The surface that this antibody Fv covered was mostly β-strand. It offered exposed backbone beside a hydrophobic patch, with charged side chains spread across the neighbouring strands and loops. It belonged to a YabP/YqfC family sporulation protein from Eubacteriales.

The target sequence, possibly one domain of that protein, was: MTQVHFYDQTCVHVDGYRQIVSFDTTQVLLRCKKNMLVIEGNALRIASFDEAEITVRGDIAAVRWKVEEAEKHA

The starting antibody was: VH: EVQLVESGGGLMRPGGSLKLSCAASGFTFNKYSMSWVRQTPEKRLEWVAYIINQGDIVYYADTEKGRFTISRDNAKNTLYLQLSSLKIEDTAMYYCVRVNEEFEFNLYWGQGTSVTVSS VL: DIKMTQSPSSMYASLGERVTFTCKASQDVDDNVSWFQQRPGKSPKTLIYRASNLYDGVPSRFSGSGSGQDYSLTISSLEYEDMGVYFCLQYDLFPYTFGGGTKLELK

All structures and binding effects here were computed, and none was measured. Residues were numbered sequentially along each chain, without an antibody numbering scheme.

At the start, heavy-chain CDR-H1 and CDR-H2 lay along target Q19 to F23 and reached target F49. CDR-H3 covered the region around target L29, M36 and K66, while the light chain met target R18, K33 and K34. Both chains engaged target R31. Each mutant was made from the best design so far, which we'll call the parent.

## Heavy-chain S33D/N53D

We begin with heavy-chain S33D/N53D. S33 had hydrogen-bonded to the backbone of target V21, while N53 had rested against target S22 and bonded to the backbone of target F23. This mutant was predicted to bind far less tightly than the parent. No reliable pose emerged. Two carboxylates were probably poor partners for backbone carbonyls, although neither mutation could be blamed separately.

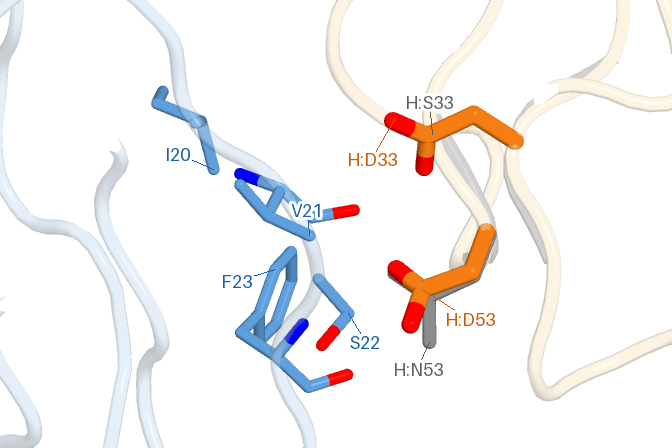
Heavy-chain S33D/N53D is laid onto the parent's pose, with old side chains in gray, new ones in orange and target I20, V21, S22 and F23 in blue. The close-ups each come from a single predicted structure, whose polar contacts are dashed; a bond that most other predictions lack is treated as absent in the text.

## Light-chain Y96S

In CDR-L3, light-chain Y96S replaced a tyrosine that hydrogen-bonded to target R31. Given this mutation, predicted binding dropped. The mutant could not be placed on the target with confidence. Serine kept a hydroxyl, but presumably held it too far from the arginine.

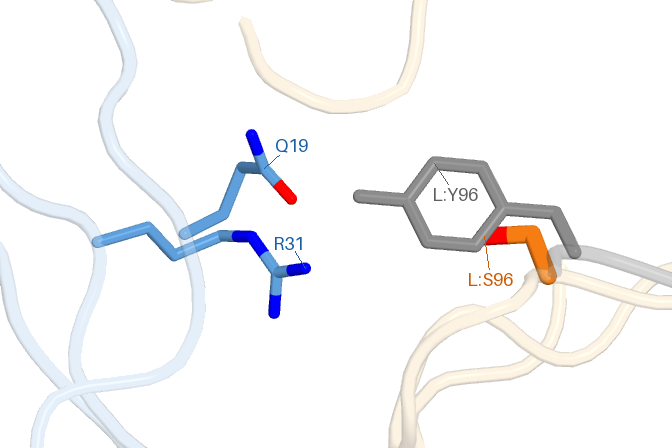
Light-chain Y96S is laid onto the parent's pose near target Q19 and R31.

## Heavy-chain Q54S and light-chain D30S

Next came heavy-chain Q54S together with light-chain D30S. The glutamine had lain against target F23 and bonded to its backbone. The aspartate had touched target K33 and formed a salt bridge with target K34. The predicted change in binding was an increase, and this mutant became the parent.

Heavy-chain S54 only grazed target F23, light-chain S30 stayed against target K33, and heavy-chain I52 newly met target I20. Smaller side chains may have let the loops settle better, though the credit could not be divided between them.

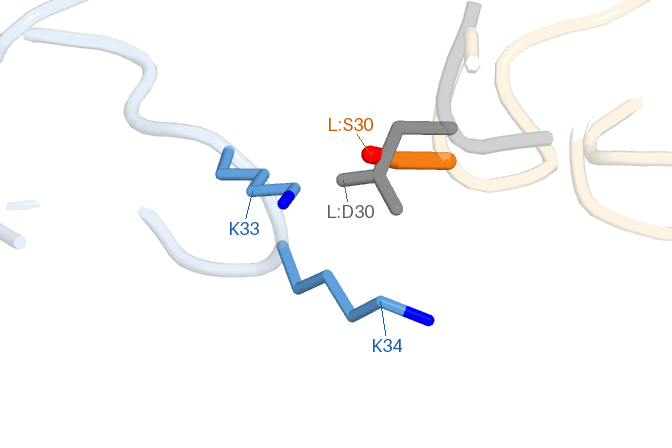
Light-chain D30S is shown beside target K33 and K34.

## Heavy-chain Y50A

Heavy-chain Y50A removed a CDR-H2 ring that leaned on target Q19. Owing to this mutation, the modelled complex strengthened, and the alanine was carried forward. It made no lasting target contact itself. Elsewhere, heavy-chain E102 gained contact with target M36, while light-chain D92 lost its backbone hydrogen bond to target R31. The tyrosine may have crowded the interface more than its contact was worth.

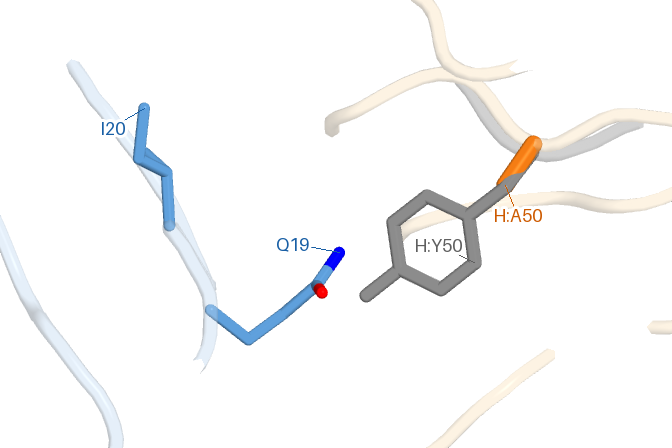
Heavy-chain Y50A is shown with target Q19 and I20.

## Light-chain R50N

Over in CDR-L2, light-chain R50N replaced an arginine that formed a salt bridge with target E68. Under this mutation, the interface was predicted to become much weaker. The asparagine found no steady partner, and heavy-chain E102 left target M36, although heavy-chain Y59 gained a hydrogen bond to the backbone of target I20. A short, neutral amide most likely lacked both the reach and the charge for the glutamate.

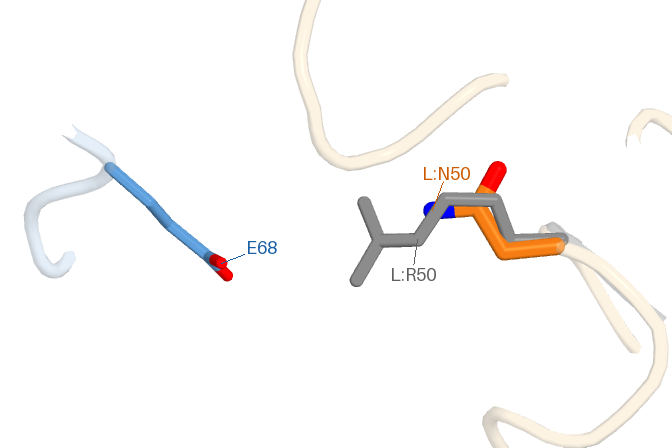
Light-chain R50N is shown with target E68.

## Light-chain Y91L

Light-chain Y91L changed a CDR-L3 residue that hydrogen-bonded to target R31 through its own backbone. Against the parent, this mutant lost on predicted affinity. Leucine scarcely reached the arginine. Heavy-chain E102 and F103 both left target M36, and E102 lost its salt bridge with target K66, despite new CDR-H2 contacts along target I20 to S22. Why would a side chain matter to a backbone bond? The ring may have braced its own loop and the adjacent CDR-H3.

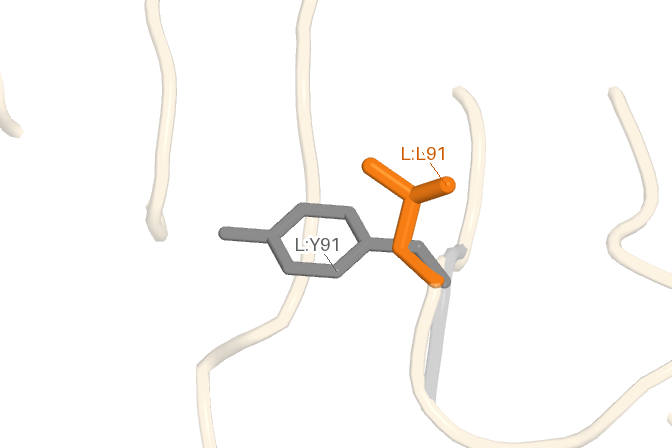
Light-chain Y91L is shown with the parent laid onto the mutant's pose.

## Light-chain S30M

Light-chain S30M lengthened the CDR-L1 residue lying against target K33. The mutant was expected to bind less tightly than the parent. Methionine still touched that lysine, and light-chain D92 regained its backbone bond to target R31, but light-chain N32 lost a hydrogen bond to the backbone of target K33. A long, greasy side chain probably sat awkwardly beside this polar loop.

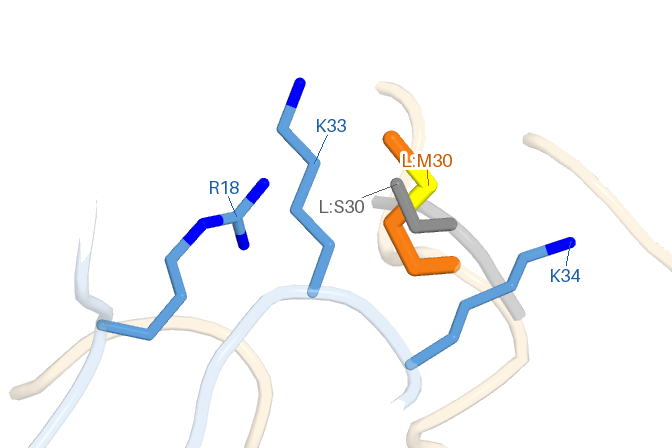
Light-chain S30M is shown among target R18, K33 and K34.

## Heavy-chain I57A

Now to the hydrophobic patch, where heavy-chain I57A trimmed a CDR-H2 side chain touching target I20, I46 and F49. With this mutation, computed binding rose, giving us a new parent. Alanine retained only the contact with target F49, which heavy-chain Y59 now reached too. Removing the branched side chain may have let the loop fit more closely around that ring.

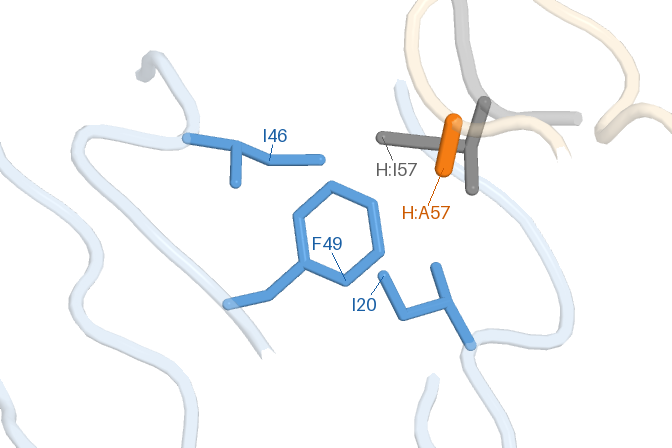
Heavy-chain I57A is shown with target I20, I46 and F49.

## Light-chain F94D

Light-chain F94D replaced a CDR-L3 phenylalanine that just brushed target Q19. The computed effect on binding was a decrease. Aspartate brushed the same residue, and light-chain Y96 gained a hydrogen bond to it, so the contacts did not explain the result. Perhaps the ring had supported the loop, or the new charge was costly to shield from water.

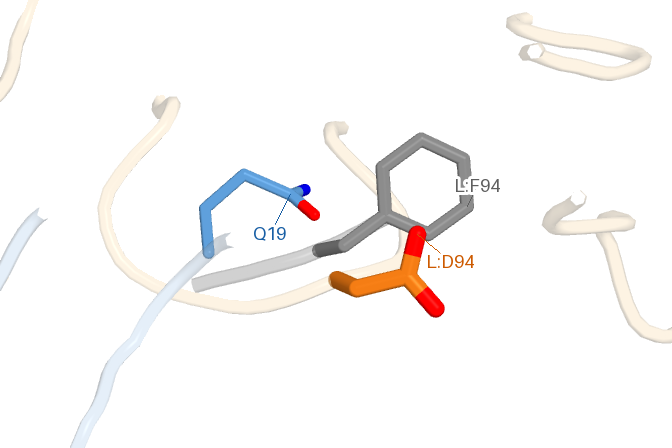
Light-chain F94D is shown near target Q19.

## Heavy-chain A57S

Heavy-chain A57S added a hydroxyl to the alanine resting on target F49. Owing to this mutation, the predicted complex weakened greatly. Serine still touched the phenylalanine, and the contacts offered no explanation. One plausible reading was that a polar group paid a heavy price for giving up water in this hydrophobic spot.

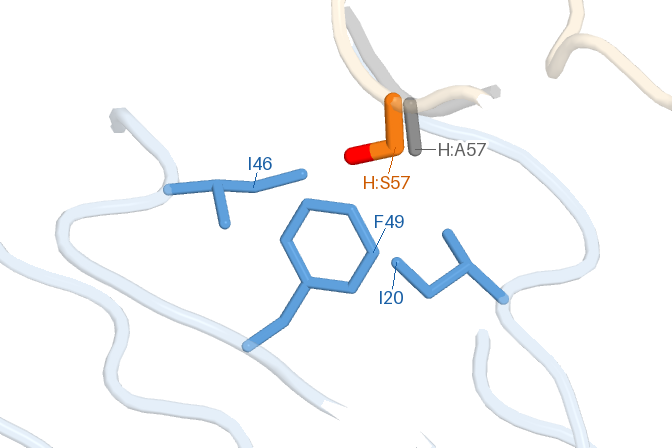
Heavy-chain A57S is shown with target I20, I46 and F49.

## Heavy-chain D56V

One position earlier, heavy-chain D56V replaced an aspartate lying against target F23. Under this mutation, the modelled interface became neither appreciably stronger nor weaker, and the parent was retained. Valine made the same contact, suggesting that the charge mattered little here.

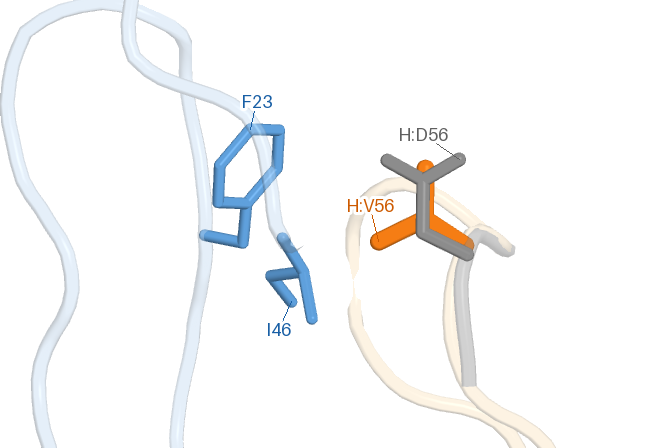
Heavy-chain D56V is shown beside target F23 and I46.

## Heavy-chain A50Y and light-chain Y91H

Heavy-chain A50Y put tyrosine back where alanine had no steady contact, while light-chain Y91H changed the residue whose backbone bonded to target R31. Against the parent, this mutant lost heavily on predicted affinity.

The restored tyrosine met target Q19 again and histidine kept the backbone bond, but heavy-chain F103 came away from target M36, K66 and V67. The earlier single mutants at these positions suggested that both mutations could have contributed, perhaps by displacing CDR-H3.

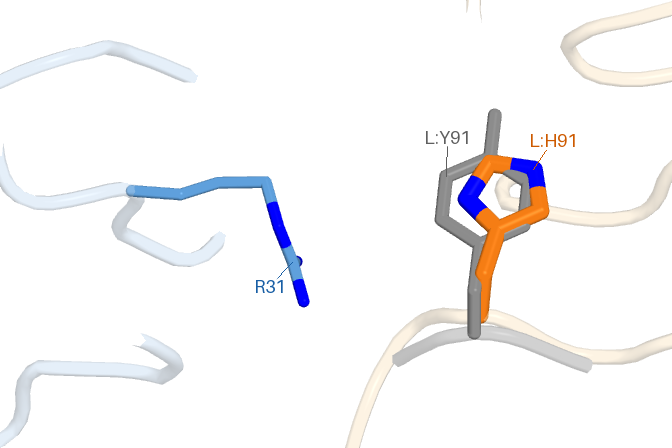
Light-chain Y91H is shown with target R31.

## Heavy-chain D56V and light-chain S30D

Here heavy-chain D56V, at the contact with target F23, was paired with light-chain S30D, where serine lay against target K33 and K34. The mutant was predicted to hold the target less tightly than the parent.

Valine kept its contact, aspartate restored the salt bridge with target K34, and CDR-H2 gained contacts along target V21 to F23. However, heavy-chain Y59 left target F49, and heavy-chain F103 left target M36 and K66. Since D56V alone had been neutral, S30D was the likelier cause, its salt bridge perhaps coming at the expense of the fit elsewhere.

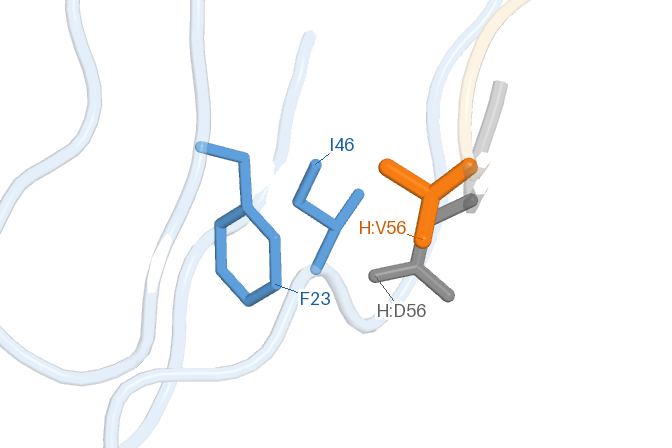
Heavy-chain D56V is shown in the double mutant with target F23 and I46.

## Heavy-chain Y59V and light-chain R50V

Heavy-chain Y59V replaced a ring touching target Q19 and F49, and light-chain R50V replaced the arginine paired with target E68. Given these mutations, predicted binding dropped sharply. Neither valine held a steady contact, and heavy-chain F103 lost target M36 and V67. Judging by light-chain R50N, the missing salt bridge might have been enough, so the tyrosine's share remained unknown.

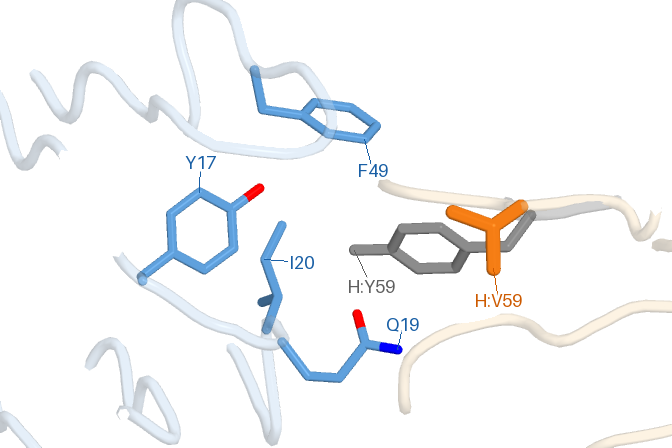
Heavy-chain Y59V is shown with target Y17, Q19, I20 and F49.

## Heavy-chain S33Y

Back in CDR-H1, heavy-chain S33Y enlarged the serine that bonded to the backbone of target V21. The predicted change in binding was a decrease. Tyrosine instead lay against target Q19 and hydrogen-bonded to it, while light-chain S30 and Y96 gained bonds to target K33 and Q19, respectively. These additions apparently could not replace a small hydroxyl placed right against the strand.

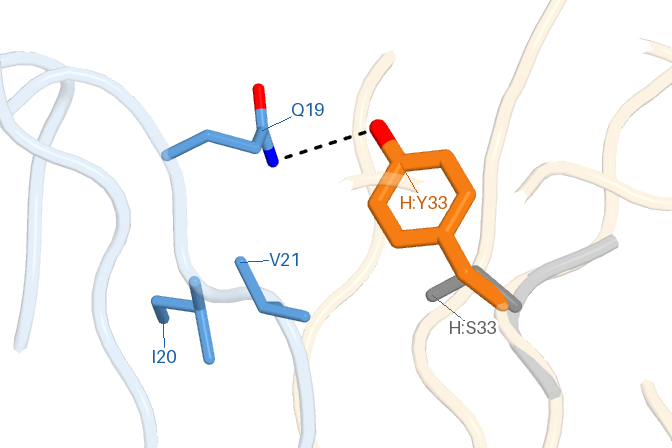
Heavy-chain S33Y is shown with target Q19, I20 and V21.

## Light-chain Y91V/Y96F

Light-chain Y91V/Y96F altered the CDR-L3 tyrosines that hydrogen-bonded to target R31, Y91 doing so through its backbone. Owing to this pair, the modelled complex weakened greatly.

Both bonds vanished, leaving valine grazing target R31 and phenylalanine grazing target Q19. CDR-H2 gained contacts at target I20 and V21, but heavy-chain Y59 lost target F49, heavy-chain F103 lost target M36, and light-chain S30 lost target K33. Loosening the hold on the arginine probably let the antibody shift, though the two effects were not separated.

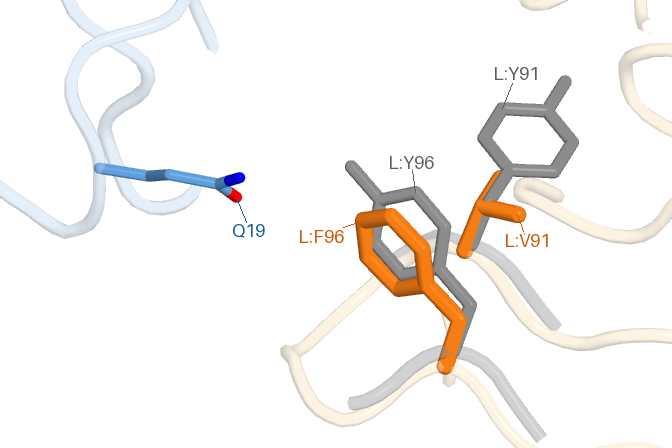
Light-chain Y91V/Y96F is shown near target Q19, with the parent laid onto the mutant's pose.

## What the predictions favored

The best design carried heavy-chain Y50A/Q54S/I57A and light-chain D30S. It was predicted to bind far better than the starting antibody, with moderate confidence in the modelled interface.

Its sequence was: VH: EVQLVESGGGLMRPGGSLKLSCAASGFTFNKYSMSWVRQTPEKRLEWVAAIINSGDAVYYADTEKGRFTISRDNAKNTLYLQLSSLKIEDTAMYYCVRVNEEFEFNLYWGQGTSVTVSS VL: DIKMTQSPSSMYASLGERVTFTCKASQDVSDNVSWFQQRPGKSPKTLIYRASNLYDGVPSRFSGSGSGQDYSLTISSLEYEDMGVYFCLQYDLFPYTFGGGTKLELK

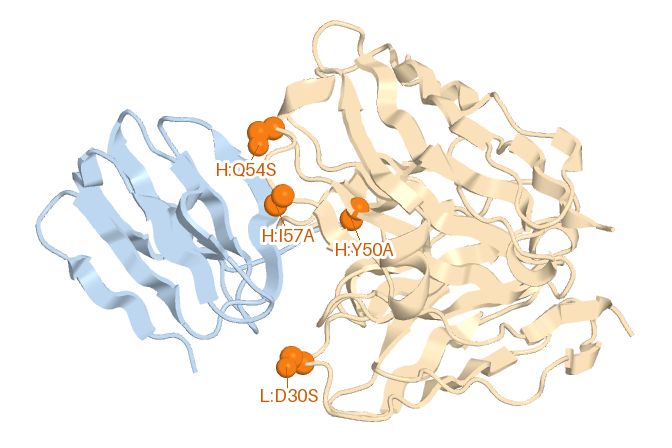
The whole final complex is shown with the target in pale blue, the antibody in pale orange and side chains that differ from the start as orange spheres.

So what did this target want? Along its exposed strand, the predictions favored small, neutral hydrogen-bonding residues, with heavy-chain S33 and N53 meeting the backbone of target V21 and F23. Target R31 was held by heavy-chain E101, the hydroxyl of light-chain Y96 and the backbones of light-chain Y91 and D92, and tyrosine was preferred at light-chain 91 and 96. Target E68 called for the long, positive light-chain R50. Heavy-chain F103 covered target M36 and K66 to E68, while heavy-chain E102 and light-chain D92 paired with target K66 and R18, although those antibody residues were never mutated.

Around these anchors, the predictions often favored less bulk: alanine at heavy-chain 50, serine at light-chain 30, and a small, nonpolar alanine at heavy-chain 57, sharing target F49 with heavy-chain Y59. Heavy-chain 56 accepted either aspartate or valine. The predictions argued against paired acids facing the strand backbone, a large ring at heavy-chain 33 or 50, a hydroxyl at heavy-chain 57, aspartate at light-chain 94, and methionine or aspartate at light-chain 30, even when that aspartate offered a salt bridge.